# Editing a nanobody against a glutaredoxin-like domain

A lone tryptophan sits in a loop on the target, on a face otherwise rich in glutamate and aspartate. The target is a glutaredoxin-like domain from Corynebacterium mycetoides, and the binder is a nanobody. Nothing was measured in a laboratory: the structures were computed, and each effect was judged from the predicted interface.

Target: MKNVALMVRSTCGSCDRVARQIQPVVSAAGASLELVDVDRDPEMAAEYGDRVPVVVIDGEEFACWEVDNDDLAAELAD

Starting nanobody: DVQLVESGGGLVQPGGSLRLSCAASESIFSGNPMAWYRQGPGEQRELVAVITVRGRPSYADSVKGRFTISRDNAKNMVYLLMSNLRPEDTAVYYCNRTRNAPWGQGTQVTVSS

Modelled complex:
């Protein structure tokens, strides 16, 4: 089972939209989805904060800002 | 020890094109997403484009459709093809990994009519 983390922050207007966009794809793939607030950790904020939302699959960055659901579905089926 | 070398900048007219290159050390490049940043006169450095290890690009809204990031994992190279350049694209361009690392000197891009 793959784990999807969506790196987000409270000031990110598009983060909630992207979370809702990908939820069905993640669920259909049998993967988990976790929203991770980057502002809990200064190092995480420095790494991801300028490009939230960031999709990370099993610790490897997949996409930032926007994501194509077909691309995500293919990656999760891999 | 020089870990990042940007090149390919220059003076170009609006509507023109440039291709930037970045030679990165193995330690910065291998296994990491790579990115281009830019810093205009009197501005903070801003993220322009990111490319994942597997080659998936992402772009800031200001450059979507005009810029193309790519990487060559065999040569530890990152490229930025810039098309339809505008005066507001004038900046020093830097490449780096998305995690904290020492910056290179950058390469100056000037778009001037």

Numbering is sequential along each chain and follows no antibody scheme. At the start, the binder's L47, S58 and A60 lay against the tryptophan, target W65. In CDR2, R54 and R56 formed salt bridges with target E75 and D71, while CDR3 rested on target E47 and R51. Every edit was made in the binder, and each mutant was compared with its parent, the best design up to that point.

## G31N and V53R

G31, in CDR1, had no steady contact with the target, and V53, in CDR2, only grazed target E60. The pair of edits was predicted to enhance affinity, and this mutant became the parent. N31 still made no lasting contact, but R53 formed a salt bridge with target E75. A long cationic side chain plausibly suited this acidic helix, although neither edit was tested alone.

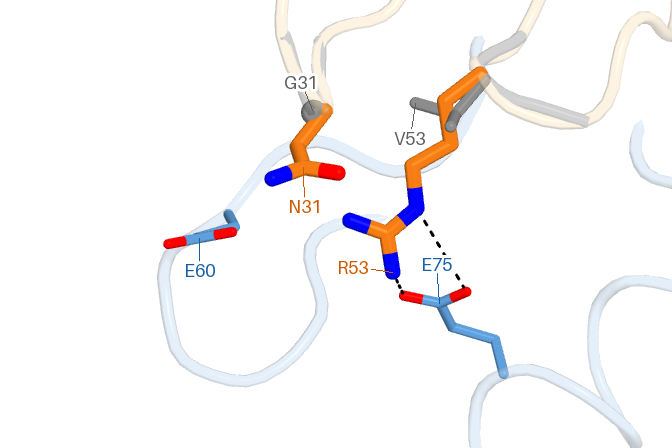
V53R and G31N near target E60 and E75, with old side chains in gray, new ones in orange and target residues in blue. The close-ups each come from a single predicted structure, whose polar contacts are dashed; only those that persist from model to model count as bonds in the text.

## T52W and R53H

In CDR2, T52 lay against target A63, and R53 paired with target E75. With both replaced, modelled binding appeared greatly diminished, and the parent was kept. The mutant could not be placed reliably on the target. Tryptophan may have been too bulky beside the target's strand, and histidine is shorter than arginine and mostly uncharged.

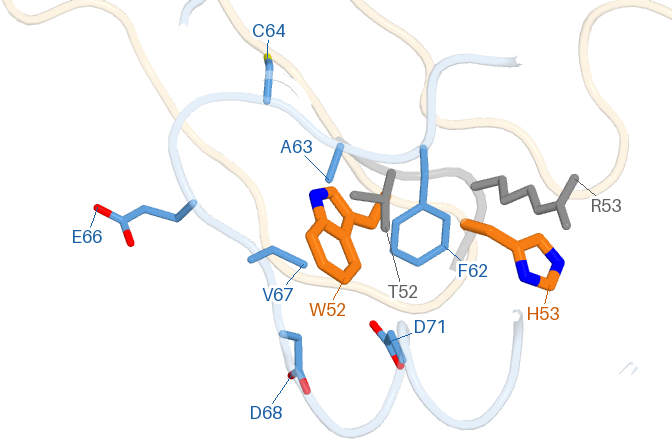
T52W and R53H beside the target stretch that includes F62, A63, C64 and D71.

## T52V and R53N

These edits also replaced the threonine on target A63 and the arginine on target E75. The prediction flagged a possible loss of affinity, so neither was kept. The binder shifted, leaving V52 on target E61 and N53 just brushing E60. R56 gained packing on target F62 and A63, but R54 lost its packing on D71 and A74. Valine is about the size of threonine, yet even this modest change, made alongside the loss of a charge, seemed to reseat the loop.

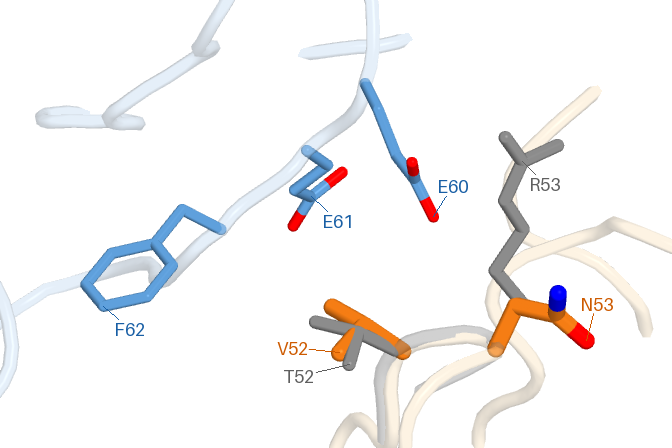
T52V and R53N with target E60, E61 and F62, the old binder overlaid on the new pose.

## R53H and R54E

R53 reached target E75. Its CDR2 neighbor R54 lay across target F62, D71 and A74 and formed salt bridges with E75 and D78. Predicted binding went down sharply, and the parent stayed. No dependable pose emerged. The edits removed two positive charges and aimed a carboxylate at an acidic helix, making repulsion a likely cause.

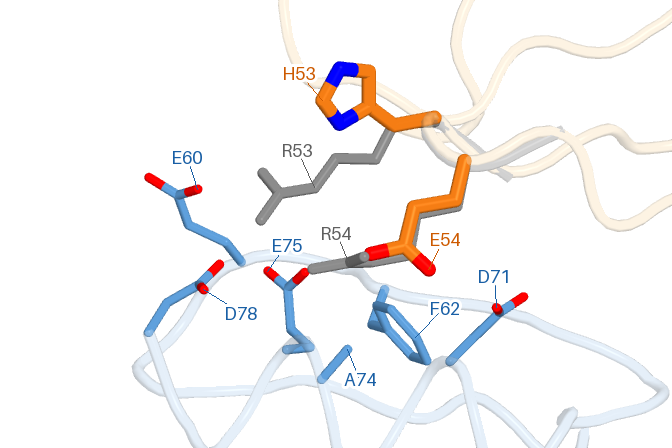
R54E and R53H laid onto the parent's pose, with target residues including F62, D71, E75 and D78.

## R99P

R99, in CDR3, made only glancing contact with target E47 and E61. Following the edit, the target was expected to be bound less well than by the parent, and the mutant was dropped. P99 packed against target R51 and binder N100 gained a hydrogen bond to target E47, but T98 lost its bond to target E61. Proline may have bent the loop unfavorably, and it also removed a positive charge near two glutamates.

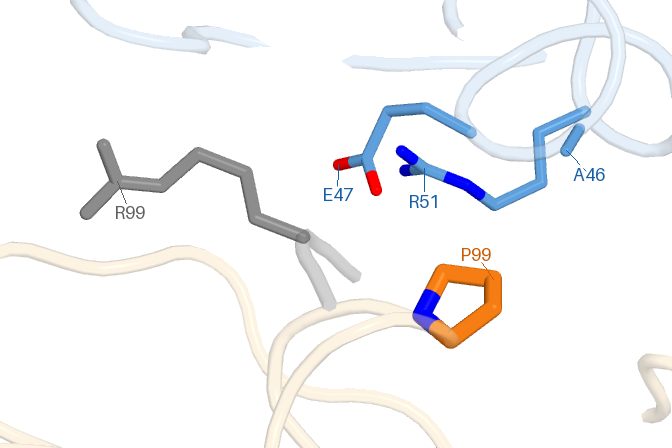
R99P with target A46, E47 and R51, the old binder overlaid on the new pose.

## P33K and R54K

P33, in CDR1, rested on target E61, while R54 spanned target F62 and the acidic helix. Together the two lysines tended to worsen predicted binding and were not kept. In a shifted pose, K33 formed a salt bridge with target E47 but also pressed against the positively charged R51. K54 retained only the bridge to target E75, and R53 switched from E75 to E60. Lysine preserves charge but lacks arginine's broad, flat tip, which may explain the lost packing at position 54.

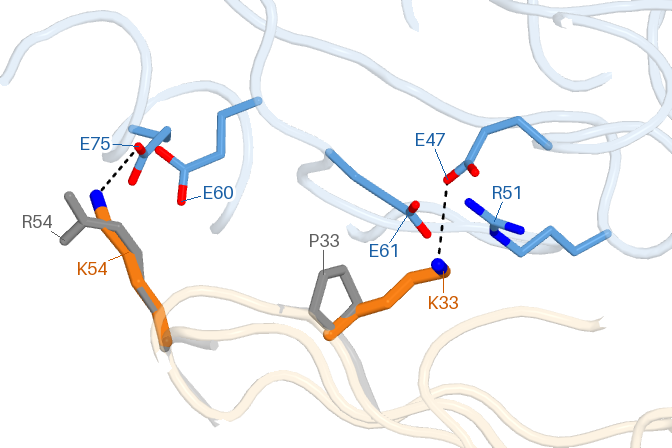
R54K and P33K with target E47, R51, E60, E61 and E75, the old binder overlaid on the new pose.

## R54W and R56N

R54 bridged to target E75 and D78, and R56, also in CDR2, bridged to target D68 and D71. In the modelled complex this was an affinity-reducing change, so the parent remained. W54 kept the packing on target F62, D71 and A74 and hydrogen-bonded to E75. N56 stayed on target D68 and hydrogen-bonded to D71, while R53 picked up a bridge to D78. Since the packing largely survived, the loss suggested that neutral hydrogen bonds were poor substitutes for charge pairs here.

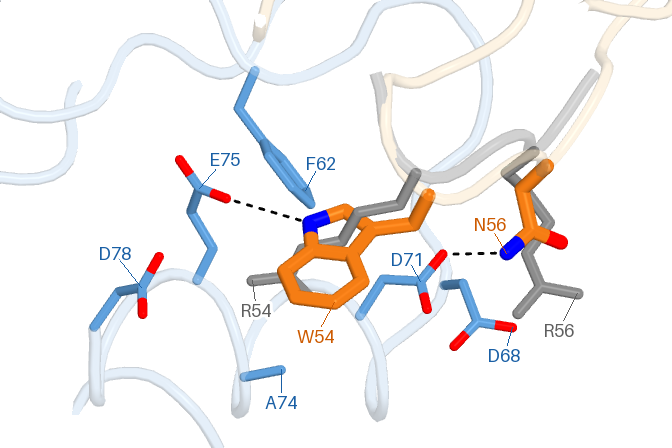
R54W and R56N with target F62, D68, D71, A74, E75 and D78.

## R54K and T98M

R54 lay along the target's acidic helix. T98, in CDR3, touched target R51 and hydrogen-bonded to E61. In the presence of both edits, computed binding appeared much weaker, and they were discarded. The mutant found no convincing position on the target. Methionine adds bulk and removes a hydroxyl, so both loops may have lost their footing at once.

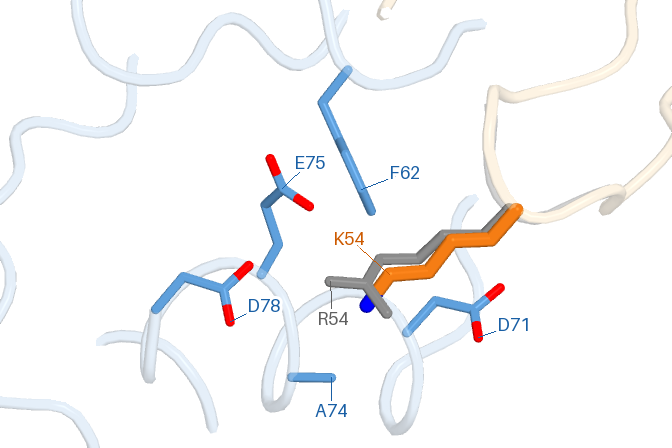
R54K laid onto the parent's pose, with target F62, D71, A74, E75 and D78.

## Y59P and R99E

Y59, at the end of CDR2, brushed target W65, and R99 brushed target E47 and E61. The prediction flagged a large loss of affinity, and the parent stood. With no trustworthy pose, the reasons could only be guessed from chemistry. Proline can disrupt a strand, and glutamate at position 99 would have faced two target carboxylates.

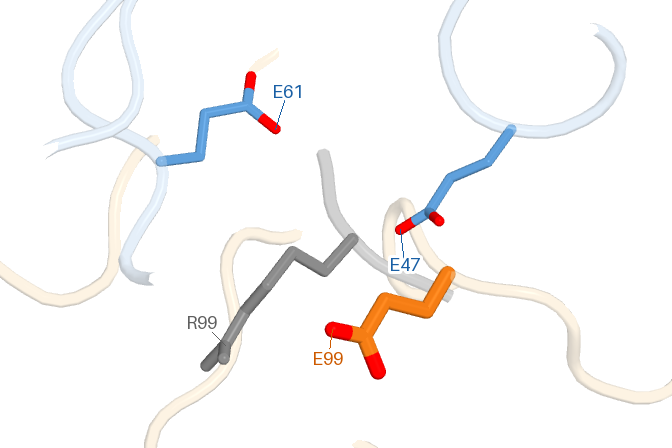
R99E with target E47 and E61.

## R53P and R99A

R53 held its salt bridge to target E75, and R99 lay at the fringe of target E47 and E61. Modelled binding fell steeply, and the edits were rejected. P53 had no steady contact, and A99 scarcely reached target E47. S58 gained a hydrogen bond to the backbone of target C64, but T52 left A63 and R54 lost its packing on D71 and A74. Proline may have distorted CDR2, though its effect could not be separated from the loss of R99.

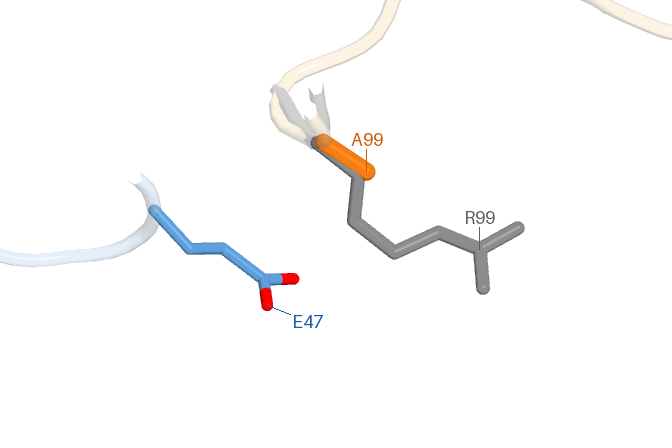
R99A with target E47, the old binder overlaid on the new pose.

## R53S and R99T

Here small hydroxyl side chains replaced the arginine on target E75 and the one near target E47 and E61. The mutant was predicted to hold the target less well than the parent did and was set aside. S53 made no lasting contact, and T99 only skimmed target E61. Losing two positive charges may have weakened attraction to the acidic face, but either edit could have been responsible.

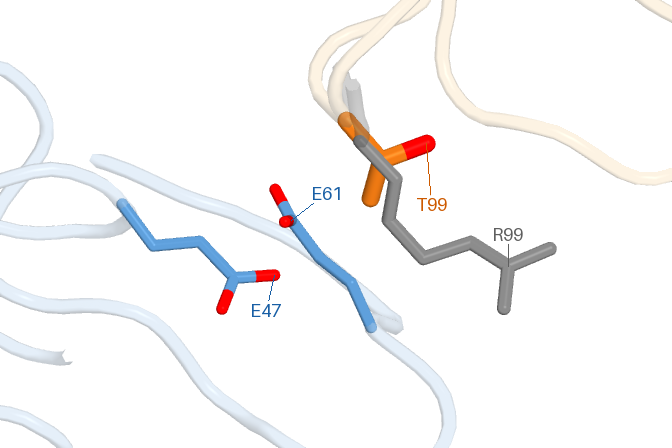
R99T with target E47 and E61.

## R53A and T98S

R53 paired with target E75, while T98 packed on target R51 and hydrogen-bonded to E61. These edits tended to improve predicted binding, and the mutant became the new parent.

A53 had no steady target contact, so the salt bridge from this position was dispensable, at least in this combination. The binder shifted, and S98 now packed against and hydrogen-bonded to target E47. Binder L47 gained target D50, V50 moved from target C64 to R51, and R56 bonded to the backbone of target F62. T52 lost target A63, and R54 lost its packing on D71. The smaller side chains may have allowed a better overall fit, but neither could be credited alone.

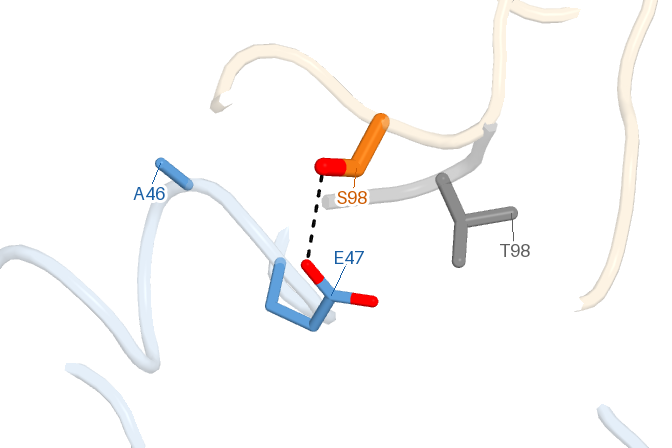
T98S with target A46 and E47, the old binder overlaid on the new pose.

## P33V and R56K

P33 rested on target E61. R56 packed on target F62, A63 and D71, bonded to the F62 backbone and formed a salt bridge with D71. The change was predicted to be about neutral for affinity, and the parent was retained. V33 stayed on target E61, and K56 kept target A63 and the D71 bridge while losing F62. Compact nonpolar packing at 33 and a positive charge at 56 seemed to be enough.

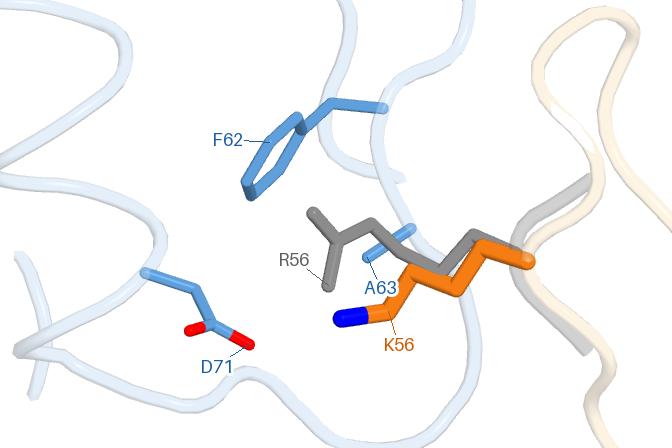
R56K with target F62, A63 and D71.

## S98D

S98 packed against target E47 and hydrogen-bonded to it. With aspartate there, computed binding appeared enhanced, and this mutant became the parent. D98 still touched target E47, now placing like charges close together. R97 lost a salt bridge to that glutamate, and N100 lost its contacts with target A46 and E47. These contacts did not explain the gain.

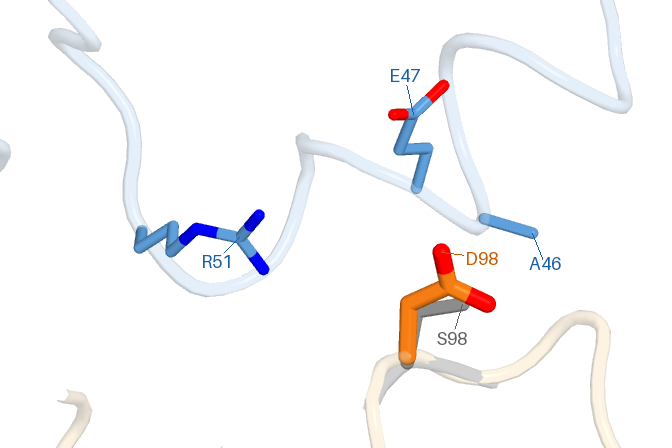
S98D with target A46, E47 and R51.

## R97E and D98Y

In CDR3, R97 lightly touched target R51, and D98 sat against target E47. The prediction flagged a severe loss of affinity, so the parent was unchanged. No reliable complex was obtained. Reversing the charge at 97 could have repelled nearby target carboxylates, and tyrosine may have been too large at 98, echoing the earlier mutant with methionine there.

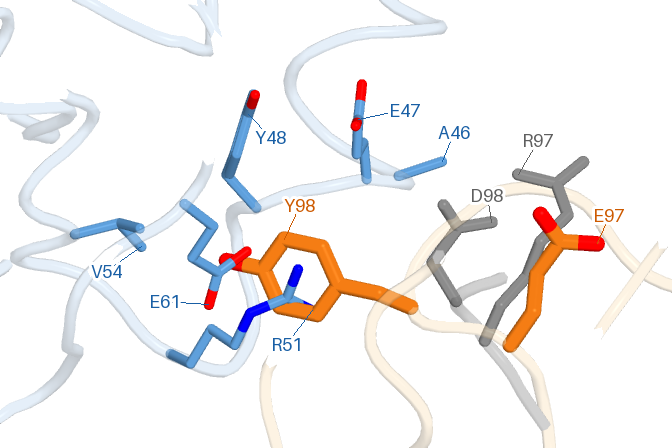
D98Y and R97E laid onto the parent's pose, with target residues including A46, E47, R51 and E61.

## R99L

In this parent, R99 packed on target A46 and D50, formed a salt bridge with D50 and made a backbone-to-backbone hydrogen bond with A46. Predicted binding dropped sharply, and leucine was not adopted. L99 preserved the backbone bond and the packing on target A46 but lost all contact with D50. Because the edit stood alone, it pointed to the arginine's charge and reach, consistent with the losses in every earlier mutant that replaced R99.

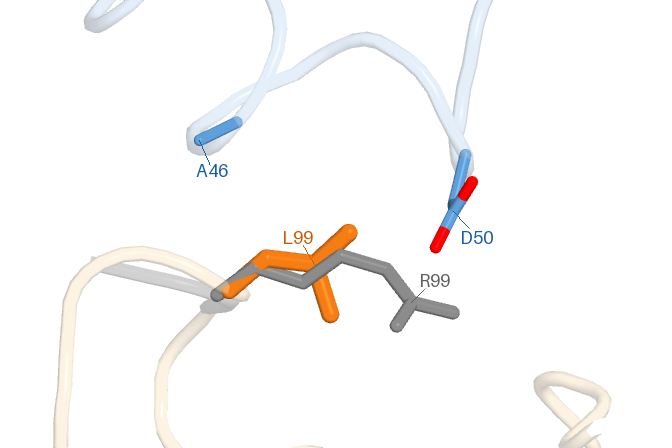
R99L with target A46 and D50.

## The resulting design

The best design was the S98D mutant, which differed from the start by G31N, V53A and T98D. It was predicted to bind far better than the starting nanobody, with a confidently modelled interface.

Final nanobody: DVQLVESGGGLVQPGGSLRLSCAASESIFSNNPMAWYRQGPGEQRELVAVITARGRPSYADSVKGRFTISRDNAKNMVYLLMSNLRPEDTAVYYCNRDRNAPWGQGTQVTVSS

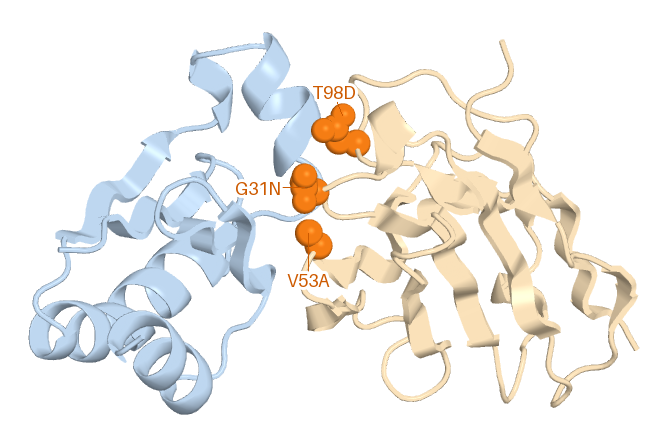
The final complex, with the target in pale blue, the binder in pale orange and the side chains that differ from the start as orange spheres.

## What this target wants

The predictions favored positive side chains at particular acidic sites: binder R99 at target D50, R54 at E75 and R56 at D71. Arginine had its clearest support at 99, where both single replacements lost ground. Every mutant that replaced R54 also fared worse, though always with a second edit. At 56, lysine was tolerated alongside P33V.

Between these charge pairs, the favored design used compact side chains for packing. Binder P33 and T52 rested on target E61, V50 on R51, S58 on W65, and framework L47 on D50, R51 and W65. CDR3 added hydrogen bonds to the target's backbone, from R99 to A46 and from N100 to E43. Position 53 could be as small as alanine, and position 98 did best with a short polar residue, including aspartate, for reasons the contacts left unclear.

The predictions disfavored mutants with bulky residues at 52 or 98, glutamate at 54, 97 or 99, proline at 53, 59 or 99, or lysine at 33 beside target R51. Most of these came from paired edits, so they are cautions rather than rules for single positions.